User: A loop arginine, long and positively charged, stands out on this face of the target, profilin-1 from Caenorhabditis elegans. What would suit it and its neighbours in a nanobody?

Target sequence: MSGWNAYIDTMTAAAPSIKRCAIVGAADGSVWARTEADNVFKASEEELKTFVALFNDVTQVPAKGADIEGVHYVVPRTEESLIFGKKENTGFFAVKTKSAVLIAVYEGPNEVAAQVRKAVESMQTYLNNAGY

Starting nanobody: QVQLQESGGGLVQPGGSLRLSCAASGFTFDDYEMYWVRQAPEKGLEWVSTISSSGSYTYYKDSVKGRFTVSRDNAKNTLYLQMNSLKPEDAAQYYCAADIYESGYPDYRGQGTQVTVSS

Folding the sequences together gives this model.
Amino acid sequence: MSGWNAYIDTMTAAAPSIKRCAIVGAADGSVWARTEADNVFKASEEELKTFVALFNDVTQVPAKGADIEGVHYVVPRTEESLIFGKKENTGFFAVKTKSAVLIAVYEGPNEVAAQVRKAVESMQTYLNNAGY
Amino acid sequence: QVQLQESGGGLVQPGGSLRLSCAASGFTFDDYEMYWVRQAPEKGLEWVSTISSSGSYTYYKDSVKGRFTVSRDNAKNTLYLQMNSLKPEDAAQYYCAADIYESGYPDYRGQGTQVTVSS
């Protein structure tokens, strides 16, 4: 089980405010790794398939928002490989690599959100450089 | 101290126009993305528009595309929202907001300006 679980550990260590996260396939939303046990990432297969498809045209996402784990988030803007959203004191960052989408859900103020974003984007860069 | 002051709201008939302004101070305005959000009675905050720090990129909620135009004058530290073809569903308290921590989320908002669309 795999080297993908190590990437989950790396992201959560880099930004301890991450409550739950997952690495999913960019084509179909299949779960390659996720936080488990008391911090299980609970998105359904159907929800993840819908979510990763947002990366086919990120410019449409701010108008609609995004759903993760049954929670609807406001998406203020996107970048080509980045979708992020907020609801109250919680939020998410999602980044696309060549093969995967990394999703991190966190709780806290915007200073915490900035730390989460940096952790996720660092892993994005690493995976892209490794061919993923 | 970050301060955002909205103005330009008012009462307008359906199909009418309003131009909102937001005066910003307490930060280097042209370094940051700016946002318009709104809140109608008994509803949560709703994102309306985003403009990049330079003004080169703009984003809109689908329901306002083609009717609303966000702009900024970085020399005057002012954000604008031109609202045309107003509809009753656009009635709300409108706030400008700034992303000071560069997280991608707005951190501060002003006290807002009311837009009312009479039927």

Model: The starting nanobody has no reliable predicted pose to judge from. All structures and binding effects here are computed, not measured. Numbering runs sequentially along each chain, and edits always refer to the binder.

User: What do Tyr57Arg in CDR2 and Asp99Glu and Ser103Thr in CDR3 do?

Model: Predicted binding stays just as poor. This variant also lacks a dependable pose, so there are no contacts to interpret, and the start remains the running best.

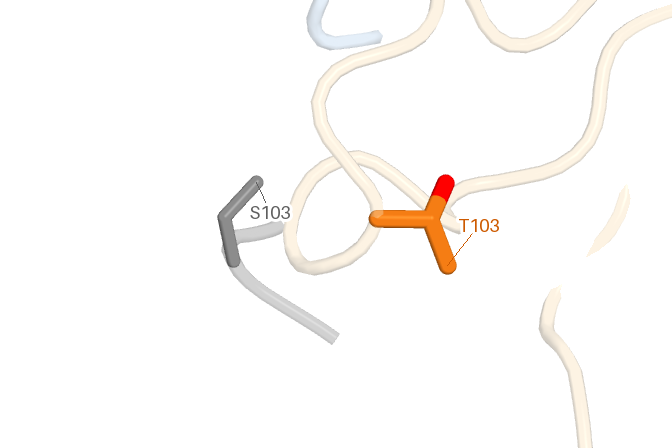
Ser103Thr is overlaid with no target residue near enough to draw; close-ups show old side chains gray, new ones orange and target residues blue. In every panel, a dashed line is a polar contact in that particular model; only those that persist from model to model count as bonds in the text.

User: What about Glu33Trp in CDR1 with Tyr105Trp in CDR3?

Model: The predicted effect is strongly positive, making this the running best. A defined pose appears, with binder Trp33 against the target's loop arginine, Arg77, and binder Trp105 on target Val74, Pro76 and Lys86. Broad aromatic rings plausibly suit both arginine's flat cationic group and that largely nonpolar patch, though neither edit can be credited alone.

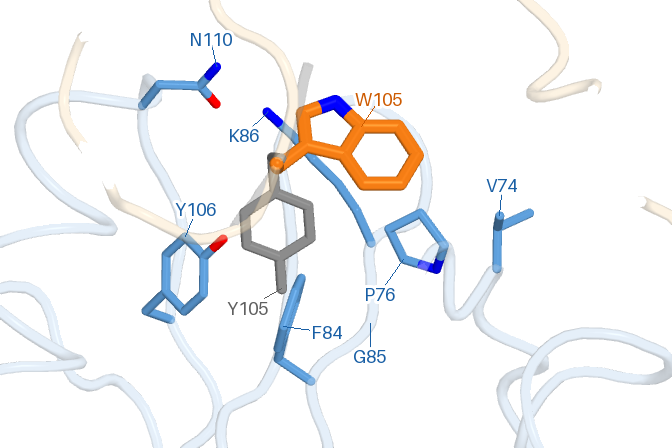
Tyr105Trp is shown with target residues including Val74, Pro76, Phe84 and Lys86.

User: And Trp33Tyr and Trp105Tyr, with Lys61Ala in the framework?

Model: Predicted affinity is slightly lower, so the edits are dropped. Binder Tyr33 still meets target Arg77, while Ala61 loses a glancing touch on target Ala63. Binder Tyr105 keeps target Pro76 and Lys86 and adds a backbone hydrogen bond to Asn110, but misses Val74. The smaller ring may cover the patch less well.

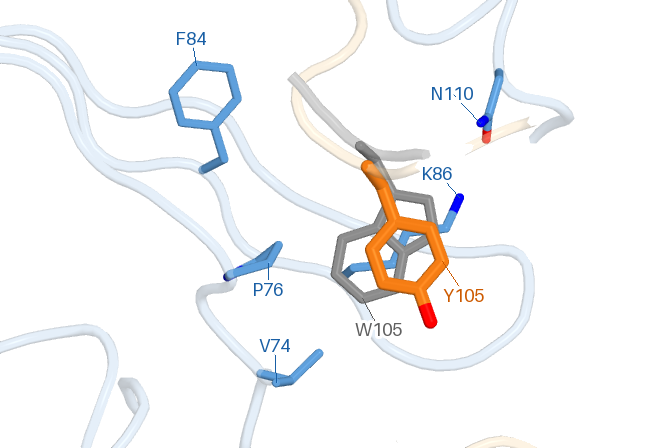
Trp105Tyr appears beside target Val74, Pro76, Phe84, Lys86 and Asn110.

User: How do Asp30Ser in CDR1, Trp33Tyr and Trp105Phe fare?

Model: The predicted effect is probably negative, and the running best stands. Binder position 30 has no stable contact either way, but the pose shifts and neither new ring keeps its tryptophan's partners.

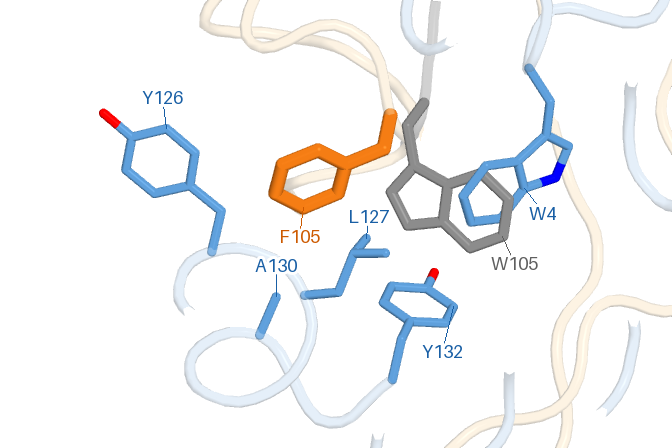
Trp105Phe is overlaid near target Trp4, Tyr126, Leu127, Ala130 and Tyr132.

User: Suppose Trp33Tyr and Trp105Phe come with Pro106Thr in CDR3?

Model: That is predicted to impair binding severely and is not kept. No reliable pose remains to support the aromatic contacts or the backbone hydrogen bond that binder Pro106 makes with target Asn110.

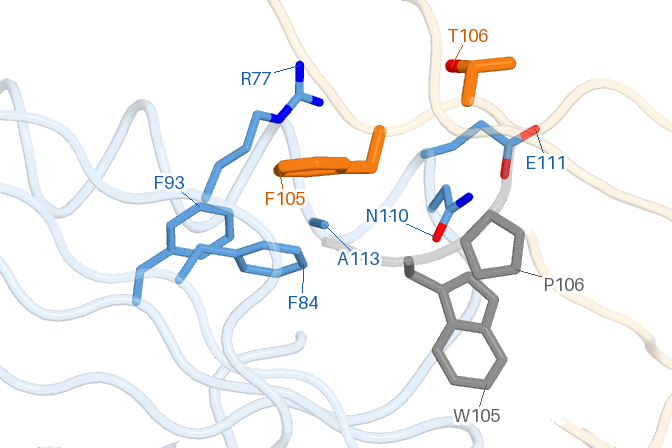
Trp105Phe and Pro106Thr are overlaid near target residues including Arg77, Phe93 and Asn110.

User: And Trp33Tyr and Trp105Phe with Glu102Trp in CDR3?

Model: Predicted affinity is again far lower. Binder Glu102 only grazes target Arg117 in the running best, and this variant has no trustworthy pose to compare. The recurring Tyr33 and Phe105 pair is the likely liability, and the binder keeps both tryptophans.

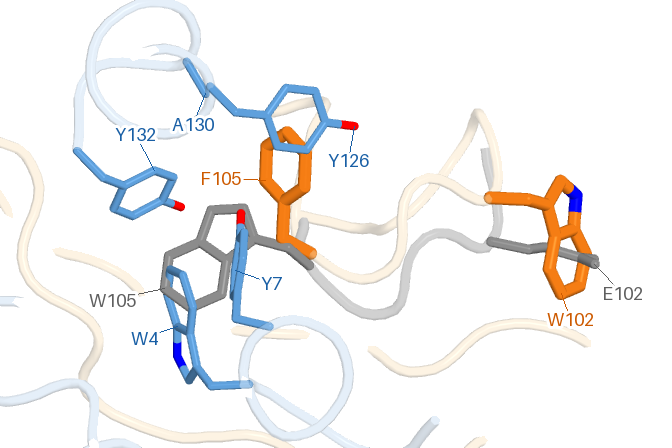
Trp105Phe and Glu102Trp are overlaid near target residues including Trp4, Tyr7 and Tyr126.

User: What follows from Tyr57Arg plus the CDR3 edits Ile100Thr, Tyr101Arg, Ser103Val and Asp107Glu?

Model: Together they are predicted to improve binding, and all enter the running best. Binder Val103 retains serine's contacts with target Ala113 and Ala114 and adds Asn110, so a nonpolar side chain may suit this helix. Binder Arg101 rests on target Asn110, giving up tyrosine's hydrogen bond and packing with Glu111.

Binder Arg57 newly brushes target Thr78, binder position 100 stays unengaged, and binder Glu107 loses aspartate's contact with target Asn110. Elsewhere, binder Glu102 gains a backbone hydrogen bond to target Arg117, while binder Thr50 leaves target Arg77. No single edit can claim the gain.

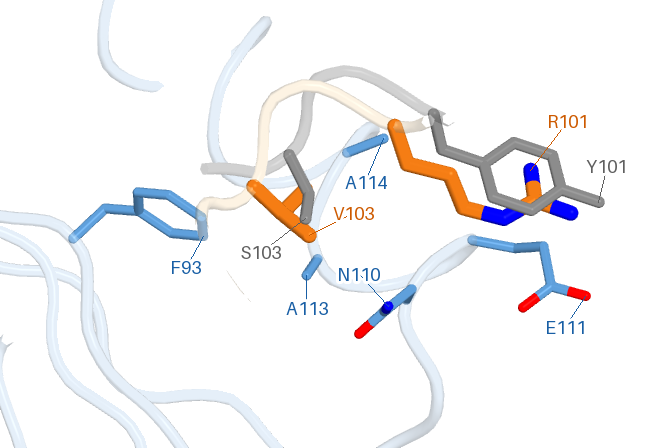
Ser103Val and Tyr101Arg are shown with target Phe93, Asn110, Glu111, Ala113 and Ala114.

User: What about Val103Ala with Pro106Glu?

Model: The pair is predicted to be damaging and is left behind. Binder Ala103 only skims target Phe93, Ala113 and Ala114, suggesting that valine's bulk matters. Binder Glu106 gains a backbone hydrogen bond to target Asn110, and binder Tyr35 and Thr50 pick up target Arg77 and Pro76, respectively. Binder Arg101 leaves target Asn110 and replaces binder Glu102 in bonding to target Arg117. These additions apparently do not compensate.

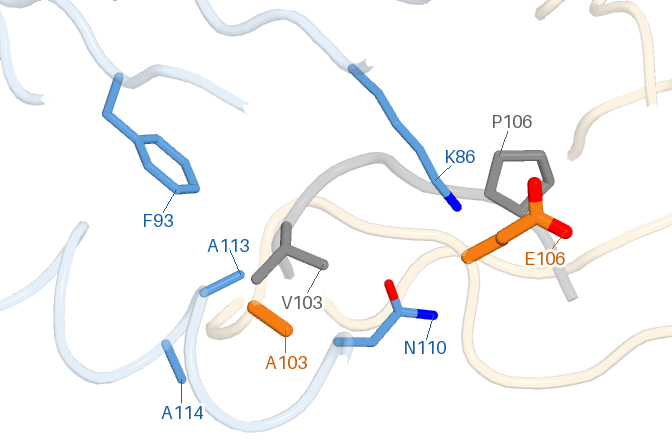
Val103Ala and Pro106Glu appear with target Lys86, Phe93, Asn110, Ala113 and Ala114.

User: How about Asp99Glu with the reversion Glu107Asp?

Model: Predicted affinity is much higher, giving a new running best. Binder position 99 forms a salt bridge with target Arg77 before and after, while the restored Asp107 lightly touches target Asn110. Binder Thr50 regains target Arg77, and binder Pro106 regains its backbone hydrogen bond to target Asn110. Glutamate's extra reach may let the surrounding interface settle, but the two edits are not separated. Asp99Glu also appears in the first variant without benefit, so any value it has seems to depend on context.

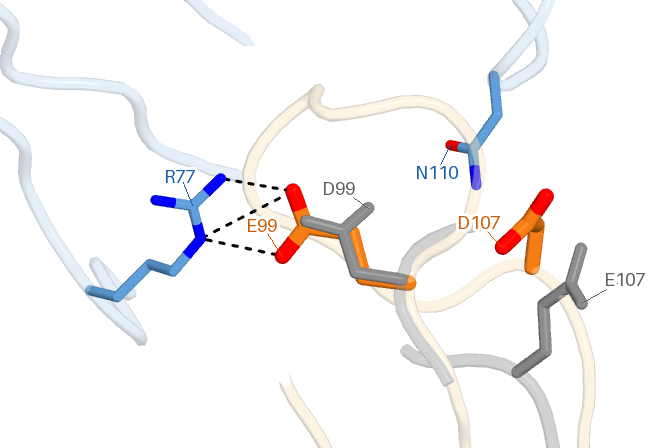
Asp99Glu and Glu107Asp are shown with target Arg77 and Asn110.

User: What do Ser52Asp in CDR2 and Arg101His change?

Model: They are predicted to be tolerated, without displacing the running best. Binder position 52 has no lasting contact in either form. Binder His101 still lies against target Asn110 and Glu111 but loses the salt bridge that arginine now makes with Glu111. New hydrogen bonds to target Asn110, from binder Asp107 and the Trp105 backbone, may offset that loss.

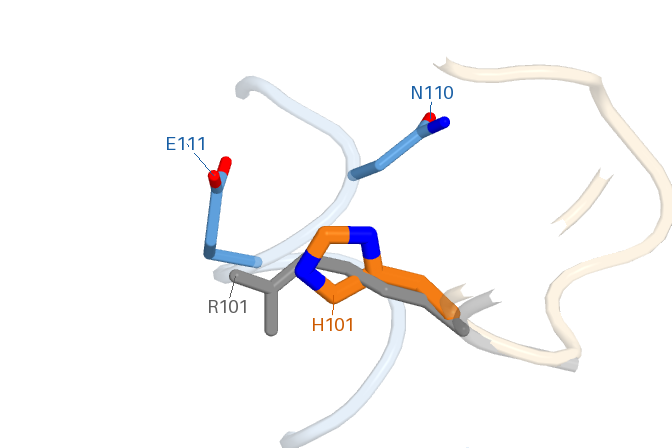
Arg101His appears beside target Asn110 and Glu111.

User: And Glu102Asp alone?

Model: The predicted effect is about neutral, so glutamate stays. The hydrogen bond to target Arg117 persists, presumably because it uses the binder's backbone. Binder Trp105 adds a backbone bond to target Asn110 without evident benefit.

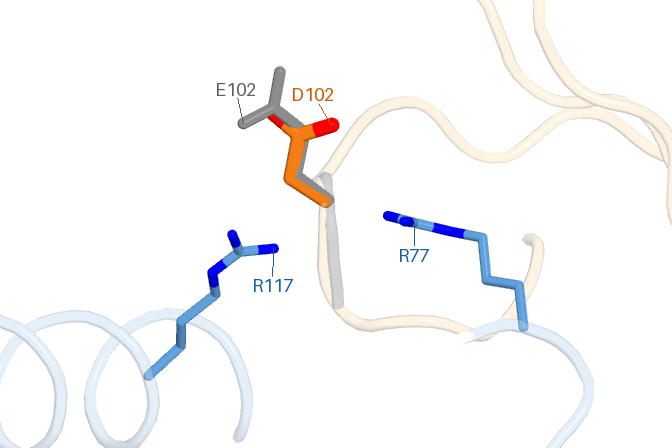
Glu102Asp is shown with target Arg77 and Arg117.

User: What happens with Trp105Glu?

Model: It is predicted to be highly damaging, and tryptophan is retained. Contacts with target Val74, Pro76 and Lys86 vanish, and the nanobody sits differently. This single edit isolates the position's importance: a charged, flexible side chain probably cannot replace a broad ring on that patch.

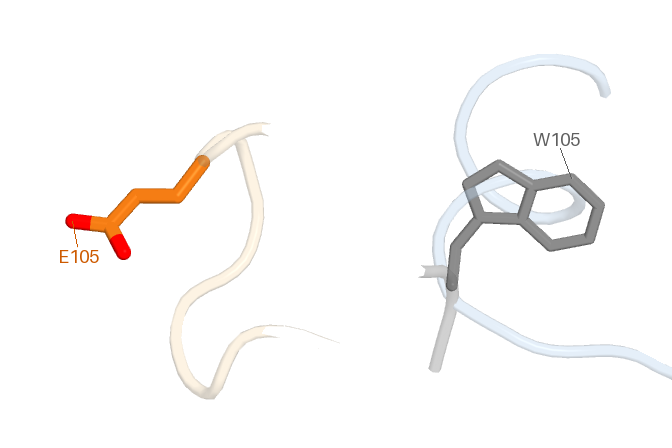
Trp105Glu is overlaid with no target residue near enough to draw.

User: How do Ser52Asp, Thr100Glu and Glu102Asp do together?

Model: Predicted affinity is about unchanged, as is the running best. Binder positions 52 and 100 remain unengaged. Binder Asp102 keeps the backbone bond to target Arg117 and adds a salt bridge with Arg77, while binder Trp105 and Asp107 gain hydrogen bonds to target Asn110. Extra polar contacts need not help, perhaps because they replace bonds to water.

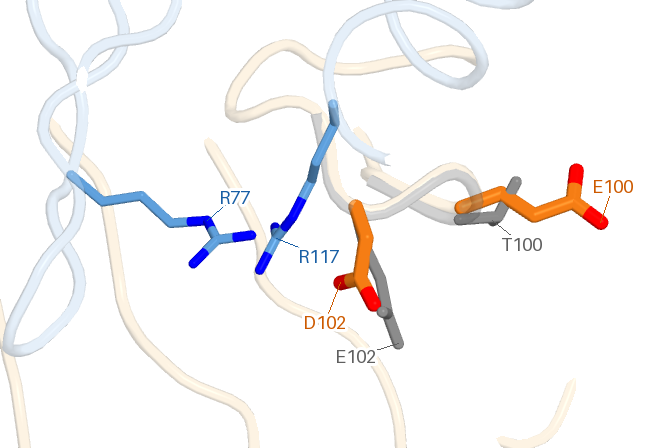
Glu102Asp and Thr100Glu appear with target Arg77 and Arg117.

User: And Ser52Asp, Thr100Glu and Arg101His?

Model: This set is predicted to be slightly advantageous and becomes the running best. Binder His101 again keeps its packing but loses the salt bridge to target Glu111, and binder Trp105 and Asp107 bond to target Asn110. Only Thr100Glu distinguishes this from the earlier neutral histidine variant, yet neither Glu100 nor Asp52 steadily touches the target. The contacts do not explain the small gain.

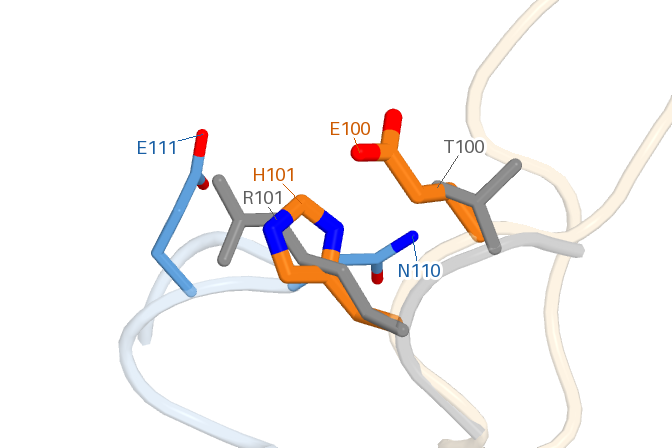
Arg101His and Thr100Glu are shown with target Asn110 and Glu111.

User: What does Glu102Asp do on this background?

Model: It is predicted to leave binding much the same and is not adopted. Either acid makes the backbone hydrogen bond to target Arg117, again suggesting that their difference in length matters little.

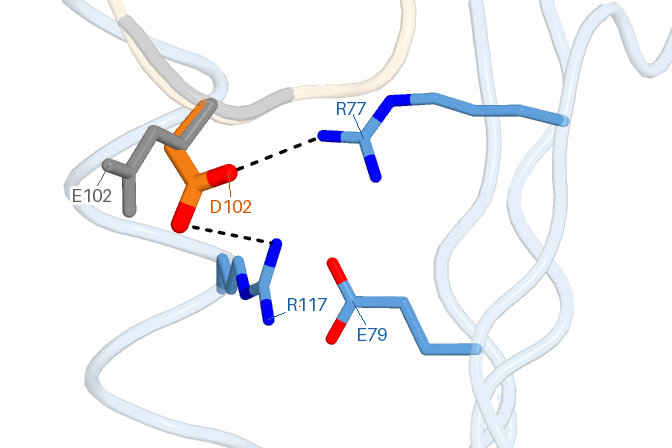
Glu102Asp appears beside target Arg77, Glu79 and Arg117.

User: Which design is best overall?

Model: It is the variant carrying Glu33Trp, Ser52Asp, Tyr57Arg, Asp99Glu, Ile100Glu, Tyr101His, Ser103Val and Tyr105Trp relative to the start. Its predicted affinity is far higher, and its interface is confidently modelled.

Final sequence: QVQLQESGGGLVQPGGSLRLSCAASGFTFDDYWMYWVRQAPEKGLEWVSTIDSSGSRTYYKDSVKGRFTVSRDNAKNTLYLQMNSLKPEDAAQYYCAAEEHEVGWPDYRGQGTQVTVSS

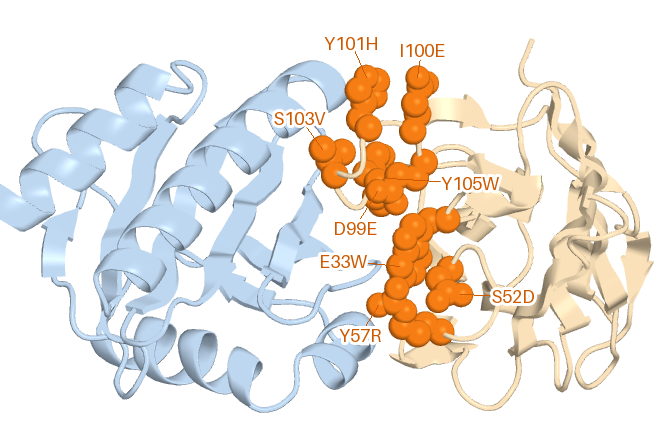
The whole complex shows the target in pale blue and the binder in pale orange, with side chains that differ from the start as orange spheres.

User: So what does this target want from a binder?

Model: The predictions favor surrounding target Arg77 with an aromatic ring and an acid, here binder Trp33 and Glu99, supported by Thr50 and Tyr59. They favor binder tryptophan at 105 over target Val74, Pro76 and Lys86, and a compact nonpolar residue such as binder Val103 against target Phe93, Ala113 and Ala114.

Around these, binder Tyr35 and Trp47 meet target Pro76, and binder Asp62 bonds backbone to backbone with target Ala63. Binder residues 105 to 107 hydrogen-bond to target Asn110, and the backbone of binder 102 to target Arg117. Binder positions 52, 100, 101 and 102 allow some variety. The predictions argue against glutamate at binder 105, against pairing Tyr33 with Phe105 and, less certainly, against shrinking Val103.